# Minibinder replacements against a Saprospirales cytochrome c

A cysteine from the motif that anchors heme in c-type cytochromes sits amid this site on a Saprospirales cytochrome c, possibly one domain of the protein. The binder is a helical chain of 88 residues. All structures and binding effects here are computed, not measured.

Target: MVEDEKPQEAYTGRIKEVQLNDPLDEAMIEKGKSIYELKCSACHKLTDQRVVGPGWKGITKQRDPVWIMNMIVDPDAMLANDPTAQELLKECLVRMPNQNLSDEEARSVLEFMFFNDAKE

Starting binder: MSKEERWREFKDAAIDLFRRFIAEHGLSLEERQAVFAAVQYLERALARELGVLPVSDADIAAQLRRGESEIARRFLERVLRELPEYLQ

Modelled complex:
């Protein structure tokens, strides 16, 4: 019998797998930083400070890259179906809005998140 | 103060005002969504005006349409009264 895990996570979002870079891609970091500043920073600090939503310090160590990608590209579906996303919503002032990011743009934001977490 | 610092300070001040506005008016989640769209509109409009980030017309138009509610309009008026130094 399968462990007491939540329902098969492979279905909880349309992103199924994420190719990571080592070392991090500088162009993707730059693009991700620009997108963060414009579309994400109103809710999310790069520290652990919660303002509207949770801060992003340590997020790549706390959350699976696939989960992060699905939250970025389709927050409505994740909030409807994913228990972790639903719990986080209880701590937020607003629902995470759909920012209409392409998969490529979201992937650049993820690279920036890794960059932010590597600054220890 | 640099353009980037002015934009960053506005973001912080606008979010602080947003949080206070929620508490003062007891906003529902739906009302918070509408007012937050106005916050994003102002941040993006200022970013484009100052030239600190590339902002498309679509980025602005989407947020303007979402911010058409009466409560969002009152918030925008509140921002103009309390934070004019950032928007001049």
């Amino acid at each position: 019998m399968v462990e007491d895990e939540k329902p098969q996570e492979a279905y909880t979002g349309r992103i199924k797998e994420v190719q990571l870079n080592d070392p991090l891609d500088e162009a993707m970091i730059e693009k991700g930083k620009s997108i963060y500043e414009l579309k994400c920073s109103a809710c999310h600090k790069l520290t652990d400070q919660r303002v509207v939503g949770p801060g992003w310090k340590g997020i790549t160590k706390q959350r699976d890259p696939v989960w992060i990608m699905n939250m970025i590209v389709d927050p409505d579906a994740m909030l409807a179906n994913d228990p972790t996303a639903q719990e986080l919503l209880k701590e937020c002032l607003v629902r995470m809005p759909n920012q209409n990011l392409s998969d490529e743009e979201a992937r650049s934001v993820l690279e920036f998140m890794f960059f932010n977490d590597a600054k220890e | 103060m640099s353009k980037e610092e002015r934009w960053r300070e506005f973001k912080d001040a606008a979010i602080d005002l947003f949080r206070r506005f929620i508490a003062e008016h007891g906003l529902s989640l739906e009302e918070r969504q509408a007012v937050f769209a106005a916050v994003q509109y102002l941040e993006r409009a200022l970013a484009r005006e100052l030239g600190v980030l590339p902002v498309s017309d679509a980025d602005i138009a989407a947020q303007l349409r979402r911010g058409e509610s009466e409560i969002a309009r009152r918030f925008l008026e509140r921002v103009l009264r309390e934070l004019p130094e950032y928007l001049q």

Each mutant is made from the best design so far and compared with it.

## I15T+Q40E+R44P

Q: How does I15T+Q40E+R44P alter the interaction with the target?

A: The predicted interaction is diminished, and no reliable pose emerges. Binder I15 originally rests on target A42, V51 and V52, Q40 only grazes the target, and R44 touches target L38 and hydrogen-bonds to Q99. Threonine is more polar than isoleucine and proline may disrupt helix 2, but their effects cannot be separated.

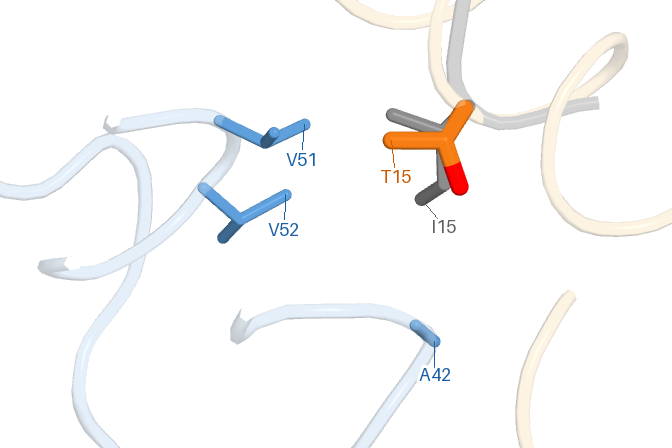
I15T beside target A42, V51 and V52, with the old side chain gray, the new orange and target residues blue. In every panel, a dashed line is a polar contact in that particular model; a bond that most other predictions lack is treated as absent in the text.

## R32D+Q33S+L53Q

Q: In which direction, if any, does R32D+Q33S+L53Q move binding?

A: Downward: predicted binding deteriorates, with placement uncertain. Binder R32 and Q33 hydrogen-bond to the backbone of target L93 and R95, respectively, which shorter side chains may not reach. Glutamine also makes binder position 53 polar where it meets target S34, E37 and L38.

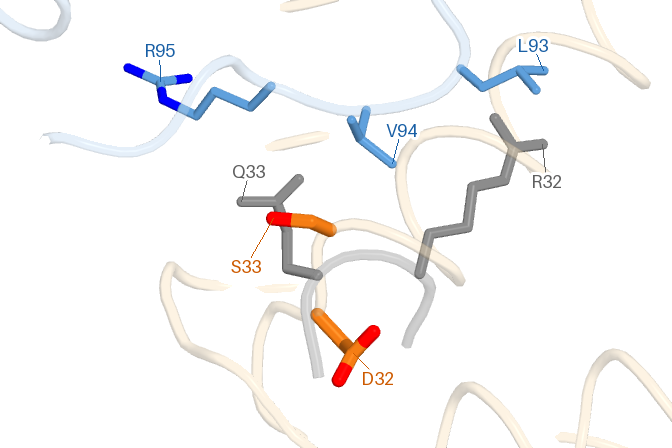
R32D and Q33S near target L93, V94 and R95.

## I15Y+L53Q+V55I

Q: Does I15Y+L53Q+V55I bind less well than the best design so far?

A: Yes, less well in the prediction, which settles on no clear arrangement. Tyrosine may crowd the target valines beside binder I15, while the loop replacements alter L53 and V55, both resting against target L38.

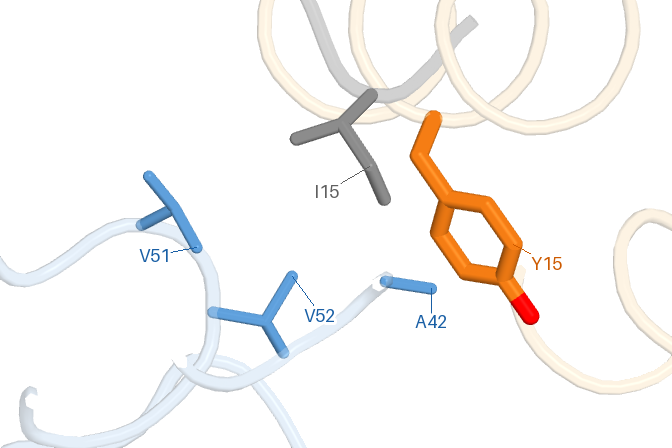
I15Y with target A42, V51 and V52.

## F36D+D59P

Q: What would you expect F36D+D59P to do to binding strength?

A: Probably weaken it; the modelled pose is unreliable. Aspartate brings charge where binder F36 covers target A42, C43 and V94. Proline cannot keep the salt bridge from binder D59 to target K39 and may distort helix 3.

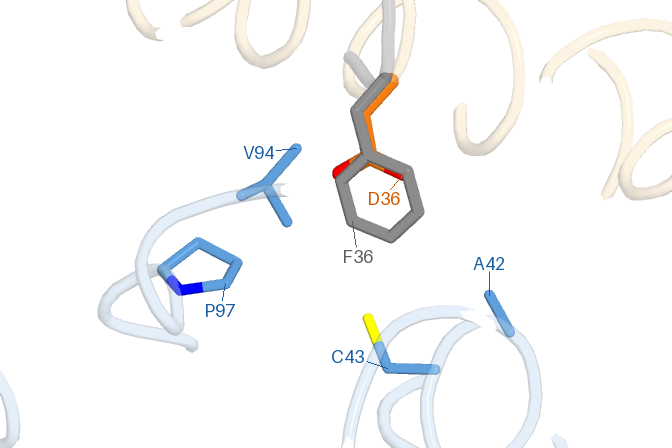
F36D, overlaid on the earlier design's pose, with target A42, C43, V94 and P97.

## F18Y+L29V

Q: How does F18Y+L29V affect the interaction?

A: It is predicted to diminish, leaving the pose unresolved. Binder F18 lies against target V52 and V94, possibly a poor place for a hydroxyl. Valine may fall short of target V94 and R95, which binder L29 reaches.

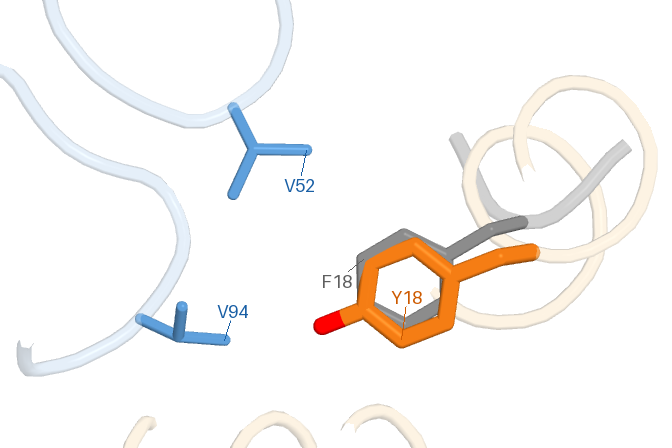
F18Y beside target V52 and V94.

## D12P+L29A

Q: Which way, if either, does D12P+L29A shift binding?

A: Downward, by computation, with no dependable pose. Proline removes the charge that pairs binder D12 with target K45 and may kink helix 1. Alanine offers target V94 and R95 less surface than binder L29 does.

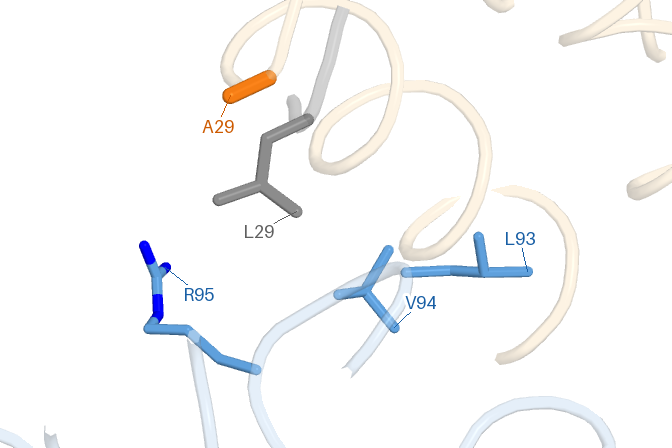
L29A near target L93, V94 and R95.

## W7Y+I15V+R32T

Q: Is W7Y+I15V+R32T a weaker binder than the best design so far?

A: Yes, it is predicted to be weaker, and its placement is unclear. The binder's side chains shrink at W7 against target E37, I15 against A42 and the valines, and R32 against L93. No single replacement can be blamed.

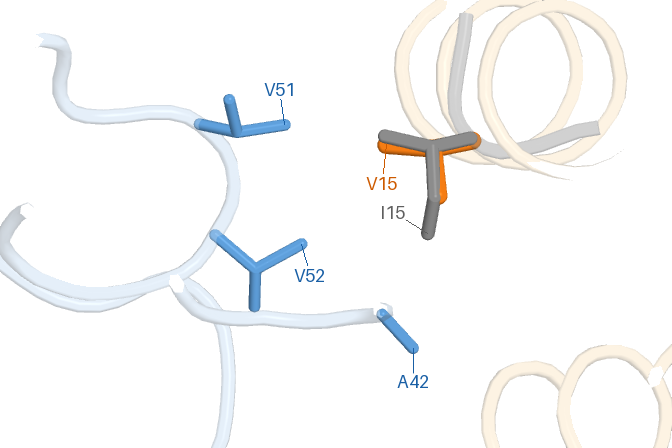
I15V with target A42, V51 and V52.

## I15M+L29M+Q33K

Q: What, if anything, should I15M+L29M+Q33K do to binding?

A: Probably weaken it; the computed complex is uncertain. Flexible methionines may fit the target's nonpolar surface less snugly than binder I15 and L29. Lysine adds positive charge where binder Q33 bonds to the backbone of target R95.

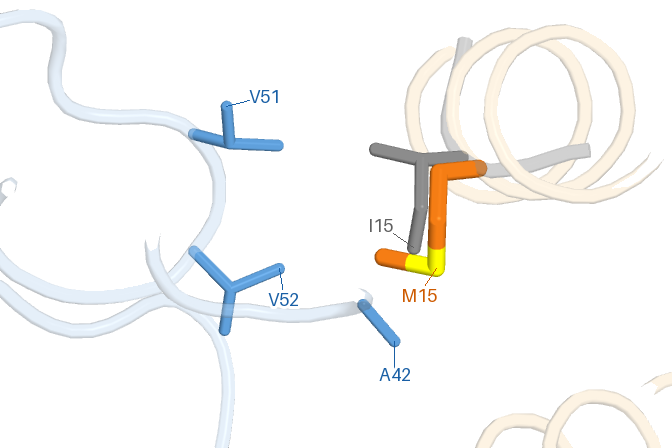
I15M beside target A42, V51 and V52.

## W7D+I15M+I22Y

Q: How does W7D+I15M+I22Y change the interaction?

A: The modelled interaction is diminished, without a trustworthy pose. Replacing binder W7 with aspartate may repel target E37. Methionine again changes binder position 15, and tyrosine adds bulk where I22 meets target L93.

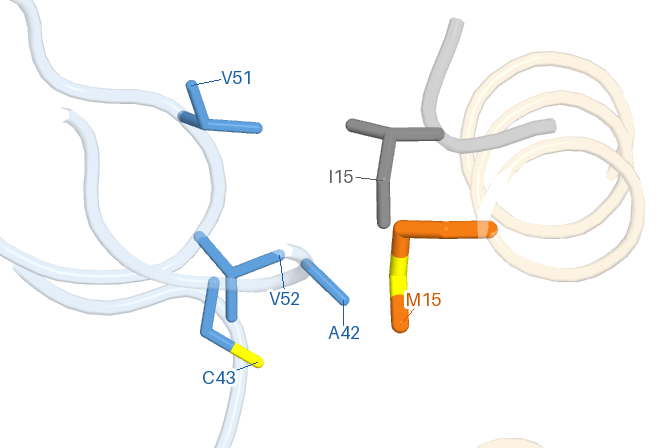
I15M with target A42, C43, V51 and V52.

## R32F

Q: In which direction, if any, does R32F move binding?

A: Downward in the prediction, with no settled pose. Binder R32 both touches target L93 and donates a hydrogen bond to its backbone. Phenylalanine cannot donate one, suggesting that nonpolar contact alone is insufficient here.

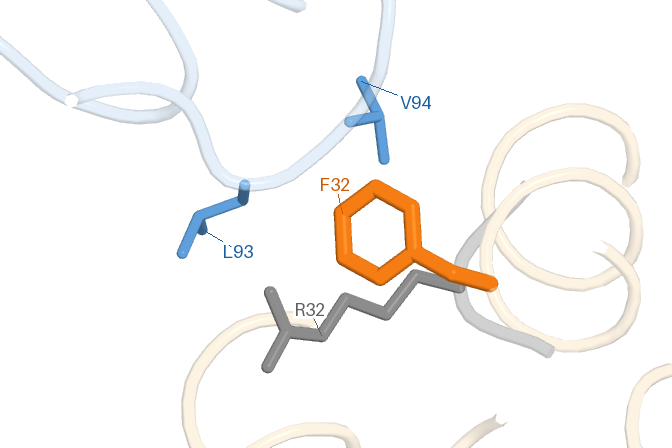
R32F, overlaid on the earlier design's pose, with target L93 and V94.

## I15F

Q: Does I15F bind less well than the best design so far?

A: Yes, predicted binding is weaker and the pose doubtful. The ring may be too bulky for the space binder I15 occupies against target A42, V51 and V52. The starting binder remains the best design so far.

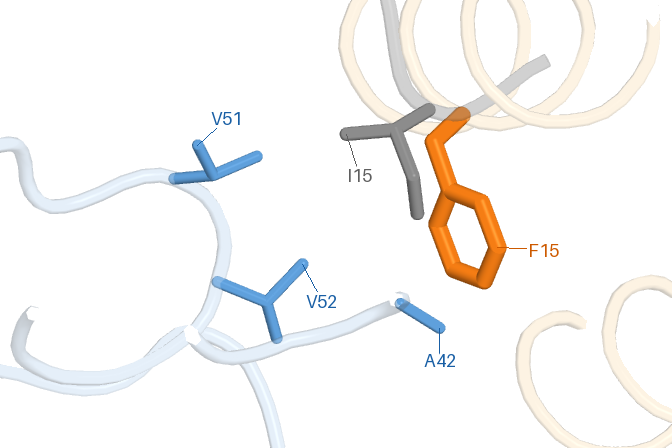
I15F against target A42, V51 and V52.

## E43S+R44Y

Q: What would you expect from E43S+R44Y?

A: Much stronger predicted binding, making this the best design so far. Binder E43 only brushes target A42, and serine makes no lasting contact. Y44 keeps arginine's contact with target L38 but gives up its hydrogen bond to Q99; a broad ring may suit the leucine better.

Elsewhere, binder W7 gains target L38, binder Q40 bonds to the backbone of target K39, and binder I15 leaves target V51. The two replacements share the credit.

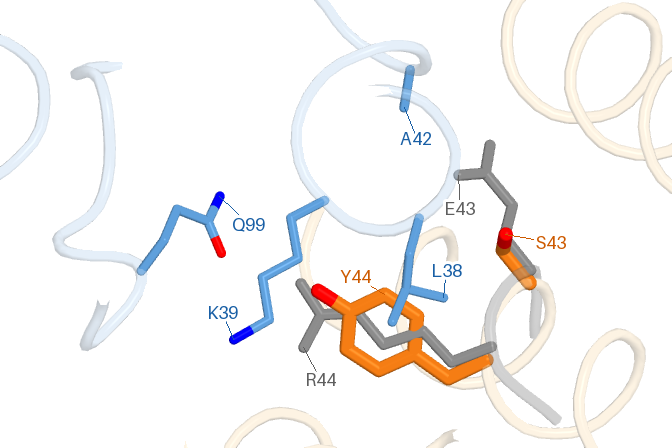
E43S and R44Y with target L38, K39, A42 and Q99.

## A62R

Q: How does A62R alter the interaction?

A: The predicted interaction is enhanced, and the replacement is kept. Binder A62 makes no consistent contact, whereas arginine reaches and hydrogen-bonds to target N100, as binder R66 now does too. These gains apparently outweigh R62's closeness to positively charged target K39 and binder F18's lost contact with target V94.

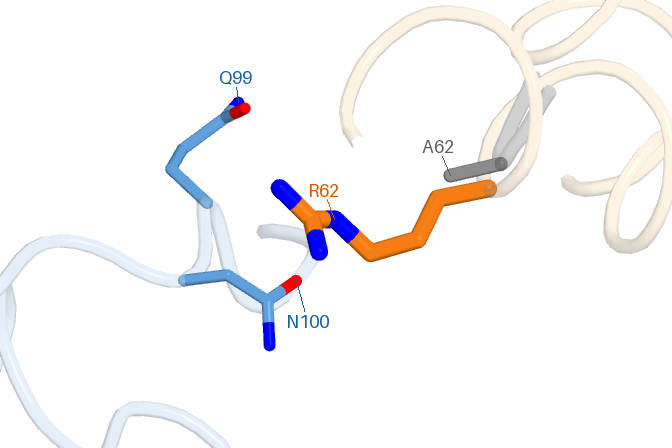
A62R near target Q99 and N100.

## R8F+D59N

Q: Which way, if either, does R8F+D59N shift binding?

A: Downward: computed binding deteriorates, so the mutant is set aside. Binder R8's salt bridge with target E37 becomes a simple ring contact, and binder D59's with target K39 becomes a hydrogen bond. Binder F18 regains target V94, while binder L53 loses E37. The lost charge pairing is the likely cost.

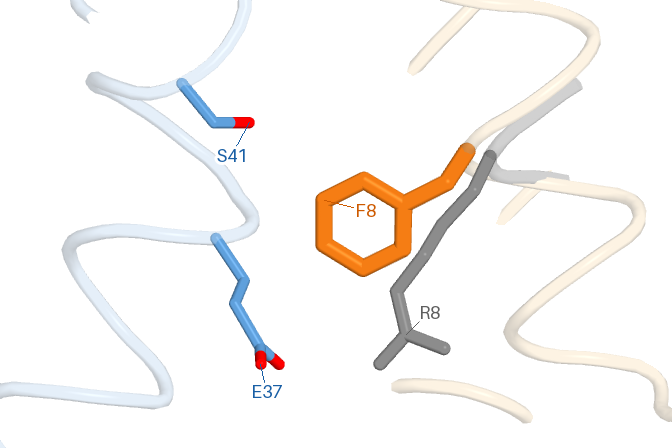
R8F beside target E37 and S41.

## I15V+F36L+Q40K

Q: Does I15V+F36L+Q40K bind less well than the best design so far?

A: No, it is predicted to bind better, and all three replacements are kept. Binder V15 retains target A42 but loses V52. Binder L36 holds target C43 and V94 while trading A42 for P97. Binder K40 keeps the bond to target K39's backbone and adds one to Q99.

Binder F18 and R19 regain nonpolar contact with target V94 and V51, respectively, and R62's unfavorable closeness to target K39 disappears, although binder Q33 leaves V94. I15V also appears in an earlier, lower-ranked mutant, so its own contribution is unclear.

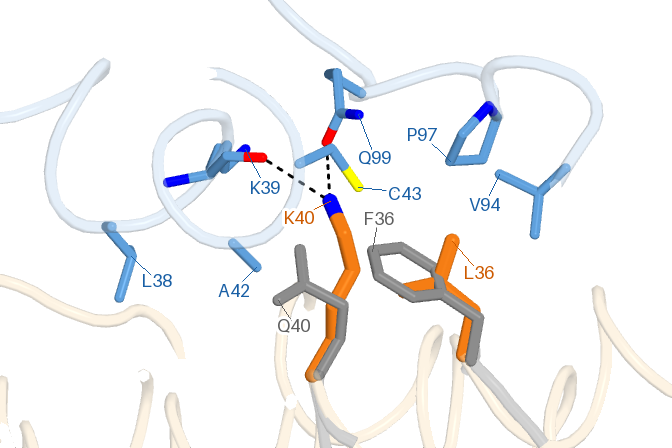
F36L and Q40K with target L38, K39, A42, C43, V94, P97 and Q99.

## Y44Q

Q: What should Y44Q do to binding strength?

A: Probably weaken it greatly, so tyrosine stays. Binder Y44 by now lies across target L38 and K39, while glutamine touches only L38. Binder F18 also loses target V94. This lone replacement suggests that the ring's broad surface matters.

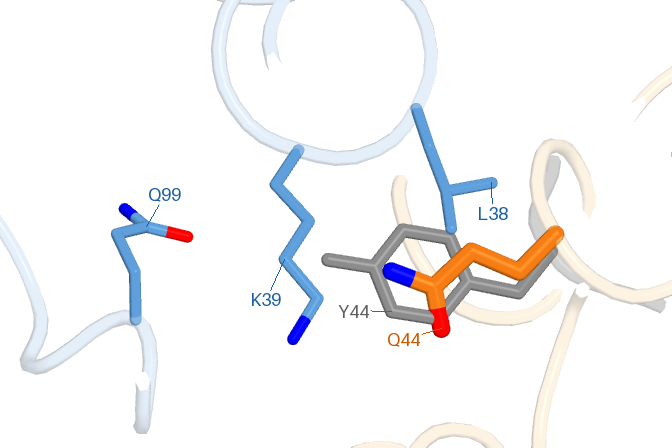
Y44Q with target L38, K39 and Q99.

## What this target wants

The best design overall carries I15V+F36L+Q40K+E43S+R44Y+A62R. Its modelled interface is confident, and its predicted binding is far better than the starting binder's.

Final binder: MSKEERWREFKDAAVDLFRRFIAEHGLSLEERQAVLAAVKYLSYALARELGVLPVSDADIARQLRRGESEIARRFLERVLRELPEYLQ

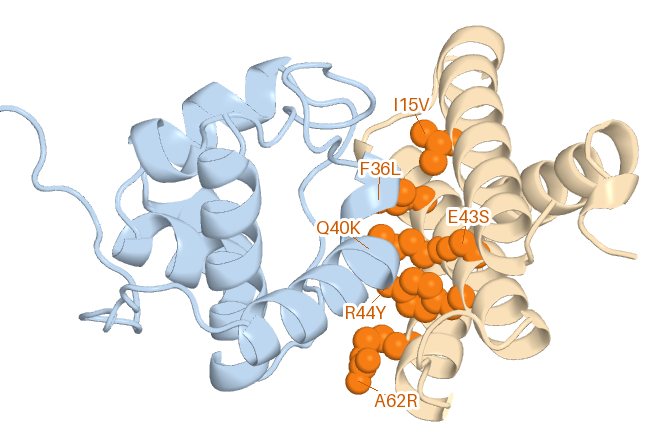
The final complex, with the target pale blue, the binder pale orange and side chains that differ from the start as orange spheres.

The predictions favor a nonpolar center: binder V15, F18, I22, L29 and L36 over target A42, C43, V52, L93, V94 and P97. Binder W7, Y44, L53 and V55 surround target L38, with the clearest evidence supporting tyrosine at 44.

Around this center, they favor long hydrogen-bond donors: binder R19, R32, Q33 and K40 to the target backbone, and R62 and R66 to target N100. Binder R8, D12 and D59 supply opposite charges for target E37, K45 and K39, respectively.

The predictions disfavor phenylalanine at binder position 15 or 32 and glutamine at 44. Helix prolines, charge in the nonpolar center and lost salt bridges also look best avoided, though that evidence comes only from combined replacements.